# Designing a helical minibinder against a bacterial ABM domain protein

The target is a bacterial protein containing an ABM (antibiotic biosynthesis monooxygenase) domain. Its binding site combines a helical surface with a neighbouring strand.

Target sequence: MNIKTGNVGFHVAFRVPNDDINRMESFLETHQNFMRETHHIEGTVEPVVLCYAVMKSPEFNNPLDPNSGETGHTLYGLTEVYNGPEGVQMHMQLGQQREKMFAELVSLTGAYCVSGIIGAPVIKSM

The binder has 65 residues in three helices.

Starting sequence: MSNLEKVRKLKEKFKDYPEKYKALKEMEKAIEKAEKKGEEPSRILLDLLAIFISLFEAEAEKLEQ

A model of the two together, with the target as the first chain:
Amino acid sequence: MNIKTGNVGFHVAFRVPNDDINRMESFLETHQNFMRETHHIEGTVEPVVLCYAVMKSPEFNNPLDPNSGETGHTLYGLTEVYNGPEGVQMHMQLGQQREKMFAELVSLTGAYCVSGIIGAPVIKSM
Amino acid sequence: MSNLEKVRKLKEKFKDYPEKYKALKEMEKAIEKAEKKGEEPSRILLDLLAIFISLFEAEAEKLEQ
Repeated sequence: MNIKTGNVGFHVAFRVPNDDINRMESFLETHQNFMRETHHIEGTVEPVVLCYAVMKSPEFNNPLDPNSGETGHTLYGLTEVYNGPEGVQMHMQLGQQREKMFAELVSLTGAYCVSGIIGAPVIKSM
Repeated sequence: MSNLEKVRKLKEKFKDYPEKYKALKEMEKAIEKAEKKGEEPSRILLDLLAIFISLFEAEAEKLEQ
């Protein structure tokens, strides 16, 4: 499926000390399993997720130079795109019902979130 | 009504639902901490939590029917 103008997405970025990577990745595994259990990747029955991707990189002292040394933190980006507001709302509702996962999300976001776009329209795509 | 006041009222409404009560307690702690810090990451968390507050409020309204 192609992402188009008017689709709705969100992105959350985390900066995690290397000592806490295992906790963060345990959450990401739980979140991926939740997505696989509750979201469609095609069809007309919401929620349909058009993009679900988690990106990971060491944080480098110079972000443009992997040879510049590392800061001792790891960066994660979680990106999701939905057909529209209905899919986002259903995603949020389903996630809220997974109460242990939801509480961990709140805790990790409070501790390590450094940036985010929450439920915004796609304005450019190809 | 502030988001913190809303969460506190929701905790009362969901007292008989232990897992929802626990989740709302985590939200309350997160809001209190974020408001003390006042930094940009704290504002992102508060924006996200406002969405979940609205979802809990809709759920609470159904309980009162």

All structures and binding effects here are computed, and experiments might show something different.

The target's helices present nonpolar M92, F102 and V106 among polar Q96, E99 and T109, while the strand carries V114 and I118. Initially, binder helix 2 sets A23 and M27 against target F102, and its K20 forms a salt bridge with target E99. Helix 3 runs from the strand to target M92 and Q96. Each step mutates the parent sequence, the best design so far, and is compared with it.

## Step 1: E19Y and I51F

With E19Y and I51F, the design ranks lower. Tyrosine 19 meets target E99 as the glutamate did. Binder I51 only grazed target M92 and I118; phenylalanine rests against M92, but binder I44 loses target G116. These contacts do not show which mutation is responsible, and neither is kept.

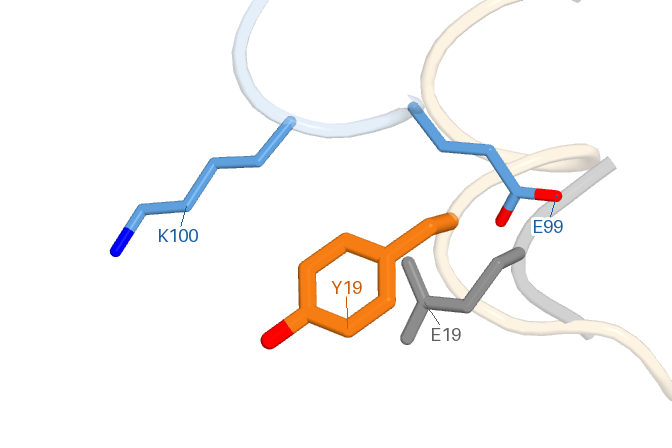
E19Y beside target E99 and K100, with the old side chain gray, the new one orange and target residues blue. The close-ups each come from a single predicted structure, whose polar contacts are dashed; the description keeps to bonds found in a majority of the models.

## Step 2: L49W and F56Y

Combining L49W and F56Y is expected to reduce affinity. In the parent sequence, L49 lies against target V106, and F56 against target Q96 and F102. The variant cannot be placed reliably, so crowding by the larger side chains is only a possibility. Both are discarded.

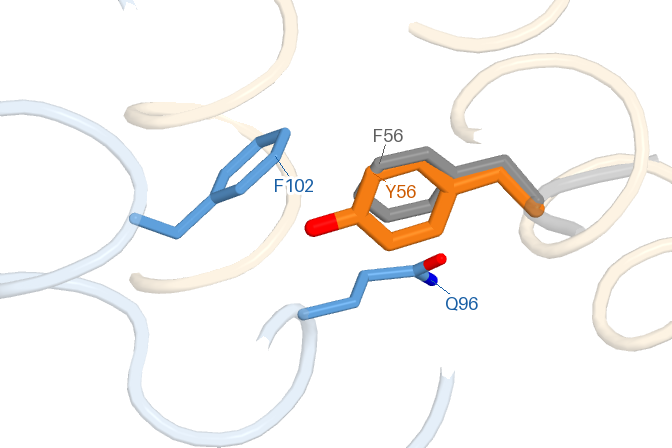
F56Y near target Q96 and F102, with the variant overlaid on the parent's pose.

## Step 3: A23I, P41S and F56L

A23I, P41S and F56L leave computed binding about unchanged. Isoleucine 23 keeps target F102 and also reaches E99. Serine 41 trades proline's contact with target V114 for a hydrogen bond to the G110 backbone, while leucine 56 retains target Q96 but loses F102. Gains and losses may cancel, and the starting design remains the parent sequence.

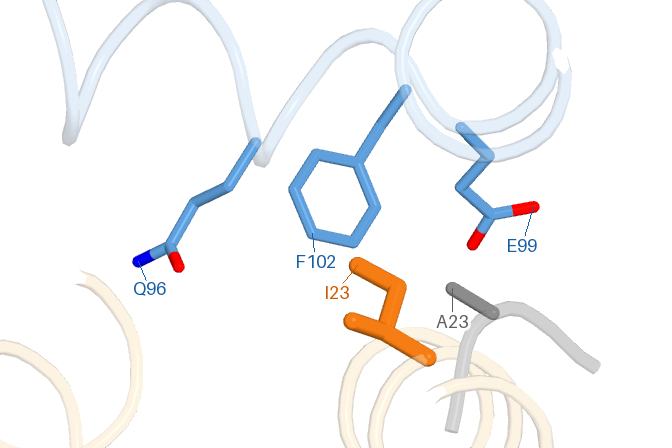
A23I with target Q96, E99 and F102.

## Step 4: E26I

E26I is expected to enhance affinity greatly. The glutamate only skimmed target A103 and V106, whereas isoleucine nestles against both and against F102. A branched hydrocarbon probably suits this nonpolar patch because it covers the surface without burying a charge.

Nearby, binder K22 replaces K20 in the salt bridge to target E99, and binder L45 gains target V106. E26I is carried forward.

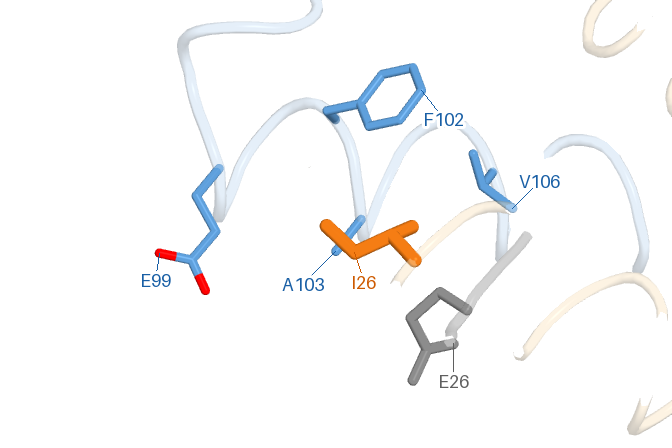
E26I with target E99, F102, A103 and V106.

## Step 5: L48H

Computed binding goes down with L48H. Leucine contacts target I118, and histidine reaches both I118 and T109. The added contact apparently does not repay the cost of putting a polar ring in a largely nonpolar spot. Binder L48 stays.

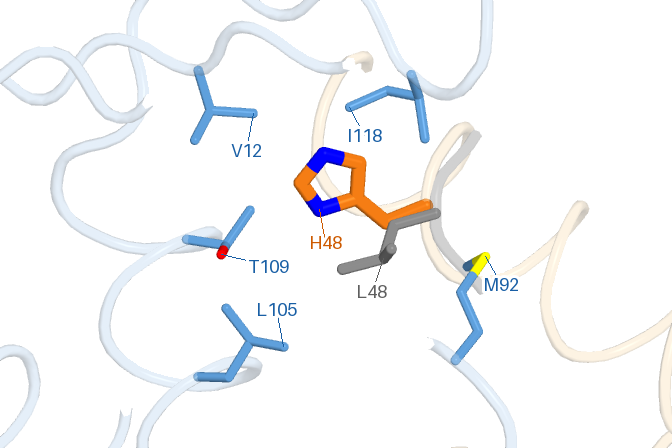
L48H among target V12, M92, L105, T109 and I118.

## Step 6: A23L and F56Y

The A23L and F56Y variant ranks far lower and is dropped. Position 23 exchanges target Q96 for E99 while keeping F102, and tyrosine 56 meets target Q96 as phenylalanine did. Binder I26, however, loses target F102. Leucine may be disturbing its neighbour's fit, although the tyrosine could also contribute.

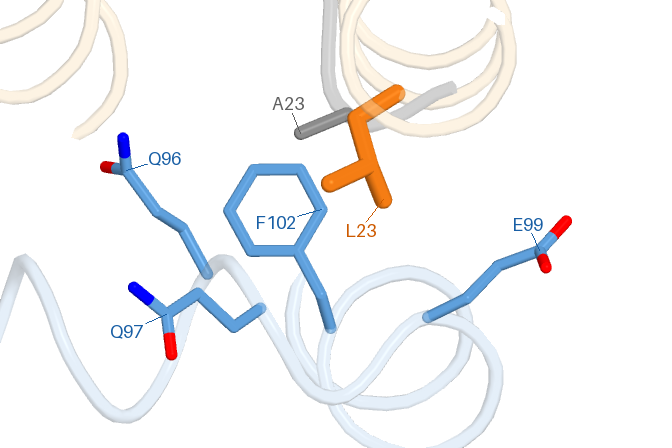
A23L with target Q96, Q97, E99 and F102.

## Step 7: I26F and I51Y

I26F with I51Y sends computed binding sharply down. Phenylalanine 26 keeps target A103 and V106 but loses F102, suggesting that a flat ring fits less well than isoleucine. Tyrosine 51 adds target V88 to M92 and I118, yet brings bulk and a hydroxyl to a nonpolar surface. Either change could be costly, and neither is retained.

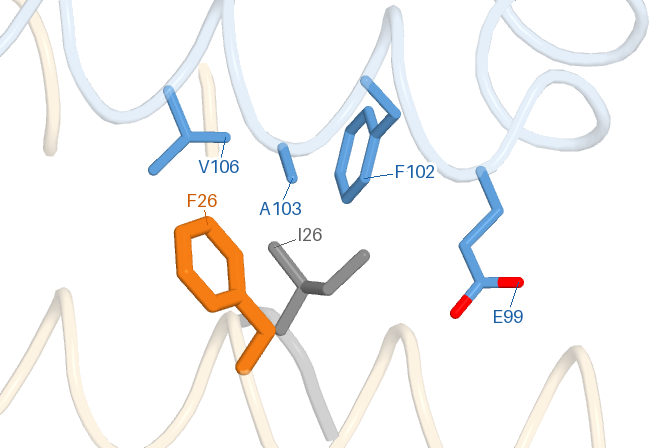
I26F with target E99, F102, A103 and V106.

## Step 8: F56Q and E59K

A large drop in affinity is predicted for F56Q with E59K. Binder F56 leaned on target Q96, while E59 only brushed target Q93. The variant has no dependable binding geometry to inspect. Losing the aromatic surface is a plausible cause, but so is the charge reversal, and the parent sequence stands.

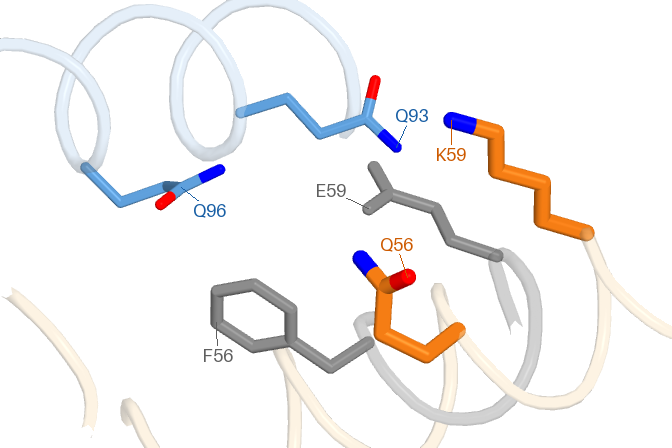
F56Q and E59K near target Q93 and Q96, overlaid on the parent's pose.

## Step 9: L55K

L55K ranks lower. Leucine sits against target Q89 and M92, whereas lysine leaves both and makes only a glancing contact with Q93. Its charged tip probably prefers solvent, leaving the methionine less covered. Binder L55 is retained.

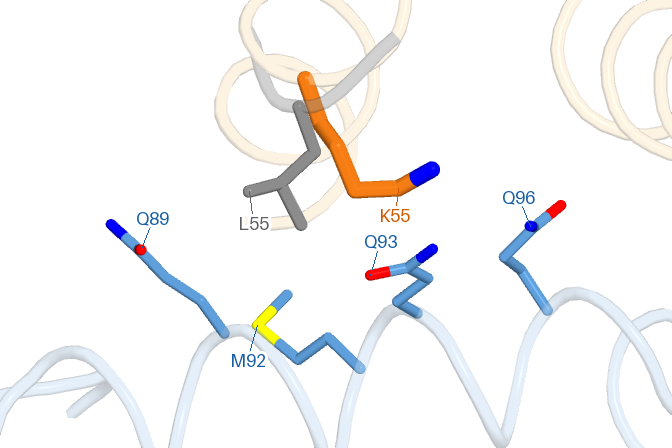
L55K with target Q89, M92, Q93 and Q96.

## Step 10: I26F, I44M and L48I

Together, I26F, I44M and L48I are expected to reduce affinity greatly. In the parent sequence, I26 covers the target's F102 patch, I44 lies along target C113, V114 and S115, and L48 meets target I118. The variant's placement is uncertain, and it is set aside. All three replacements are hydrophobic, which suggests that shape matters as well as greasiness.

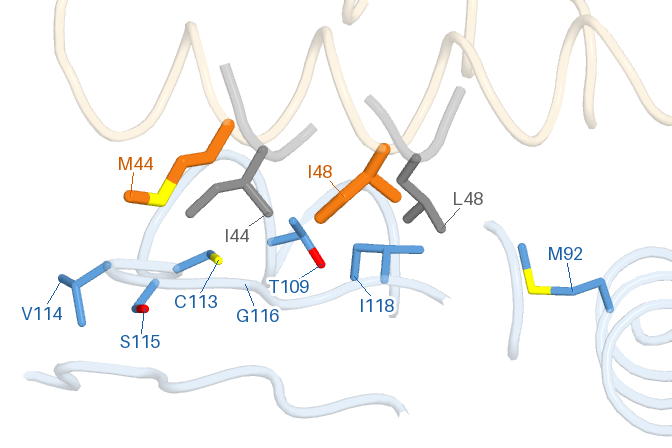
I44M and L48I with target M92, T109, C113, V114, S115, G116 and I118.

## Step 11: K22L and F56R

With K22L and F56R, computed binding falls steeply. Leucine cannot keep the salt bridge from binder K22 to target E99, and arginine replaces the ring beside target Q96 with a flexible, charged chain. No trustworthy arrangement of the complex emerges, so these explanations remain tentative. Neither mutation goes forward.

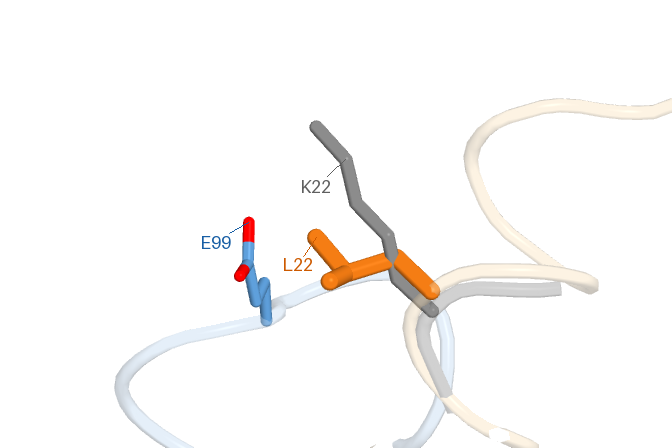
K22L near target E99, overlaid on the parent's pose.

## Step 12: E40V and F52Y

With E40V and F52Y, computed binding goes up. Binder E40 had no stable target contact, but valine meets target V114, extending nonpolar coverage of the strand. Neighbouring binder P41 gains target Y112 and C113.

Tyrosine 52 preserves phenylalanine's contacts with target M92, Q96 and F102. The new contacts cluster around the valine, but the two effects cannot be separated. Both mutations join the parent sequence.

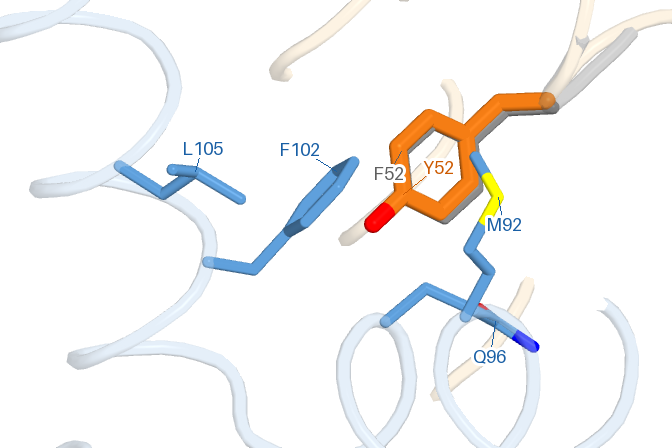
F52Y with target M92, Q96, F102 and L105.

## Step 13: I51A

I51A ranks far lower. Isoleucine spans target M92 and I118, linking the helical and strand parts of the site, while alanine scarcely reaches either. Binder L48 and L55 pick up target L105 and Q93 respectively, but this apparently cannot offset the missing hydrocarbon. Binder I51 stays.

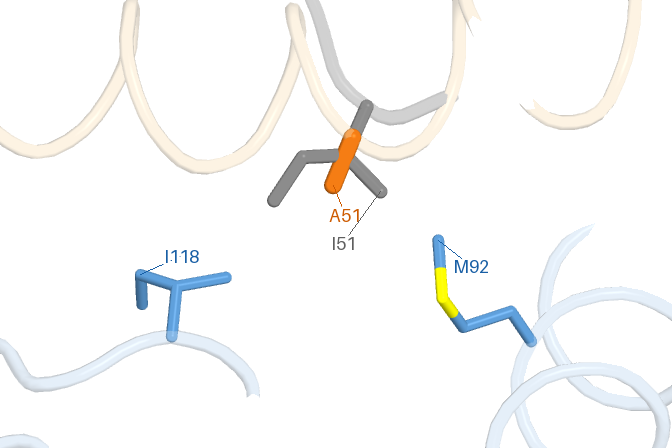
I51A with target M92 and I118.

## Step 14: N3K, A23I and S54E

The combination of N3K, A23I and S54E is expected to enhance affinity, and all three are kept. Alanine 23 touched only target F102; isoleucine also reaches Q96 and E99, although binder K22 loses its salt bridge to E99. Binder positions 3 and 54 have no persistent target contact before or after.

Better filling at position 23 is a reasonable inference. However, A23I brought no net gain with different partners in step 3, and the other mutations could act through charge or helix stability.

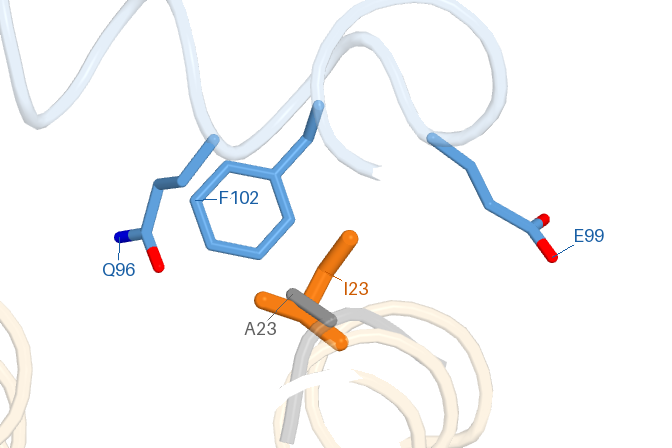
A23I beside target Q96, E99 and F102.

## Step 15: I26L, L45A and E59R

Introducing I26L, L45A and E59R greatly lowers computed binding. Binder I26 contacted target F102 and A103, L45 covered target V106, T109 and G110, and E59 lightly touched target Q96. Shortening L45 may leave a cavity, but the variant cannot be positioned with confidence and no single cause is established. The parent sequence is unchanged.

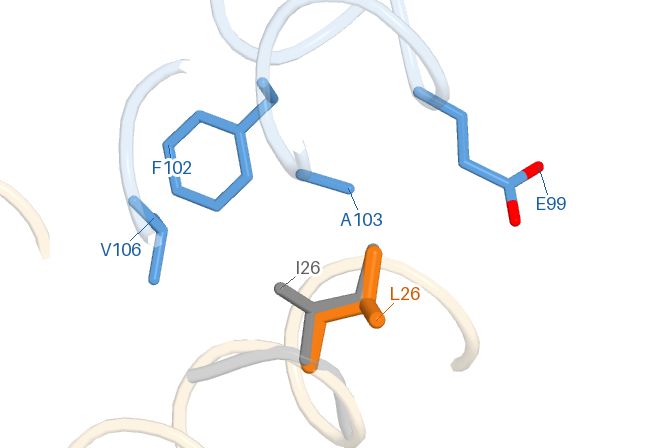
I26L near target E99, F102, A103 and V106, overlaid on the parent's pose.

## Step 16: E39G

E39G ranks higher and is kept. This position lies in the loop between binder helices 2 and 3, and neither residue makes a lasting target contact. Nearby, binder K37 gains a hydrogen bond to the backbone of target G110. Glycine's backbone freedom may let the loop adjust to allow that bond.

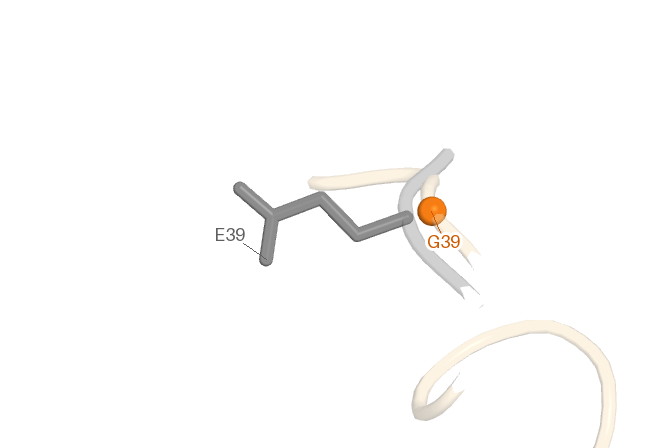
E39G, with no target residue close enough to be drawn.

## The final design

The best design carries N3K, A23I, E26I, E39G, E40V, F52Y and S54E. It ranks far higher than the start, and its interface is predicted with confidence.

Final sequence: MSKLEKVRKLKEKFKDYPEKYKILKIMEKAIEKAEKKGGVPSRILLDLLAIYIELFEAEAEKLEQ

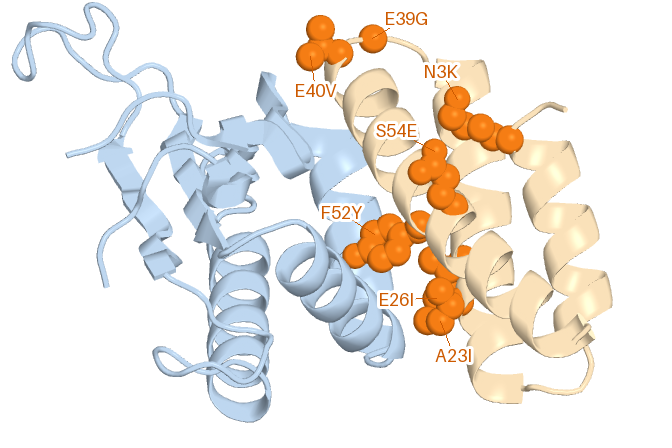
The final complex, with the target pale blue, the binder pale orange and side chains that differ from the start as orange spheres.

## What this target wants from a binder

The predictions favor closely fitted nonpolar side chains across the target's helices and strand. The clearest evidence is for isoleucine at binder position 26, against target F102 and A103, and at position 51, between target M92 and I118. Leucine is preferred to histidine at binder position 48 and to lysine at 55.

Other preferences rest on combined mutations and are less certain. On helix 2, they favor I23 beside target F102 and K22 near target E99. On helix 3, they favor V40 and I44 along the target strand, L45 over target V106 and T109, and aromatic Y52 and F56 around target Q96. Away from direct contact, a single mutation supports glycine at binder loop position 39.

The predictions argue against glutamate at binder position 26 and against shrinking I51 to alanine. Variants with aromatic rings at 26 or 51, or with glutamine or arginine at 56, also rank lower, though always alongside other changes. Extra contacts alone do not assure better computed binding: the side chain's shape and polarity need to match the surface it covers.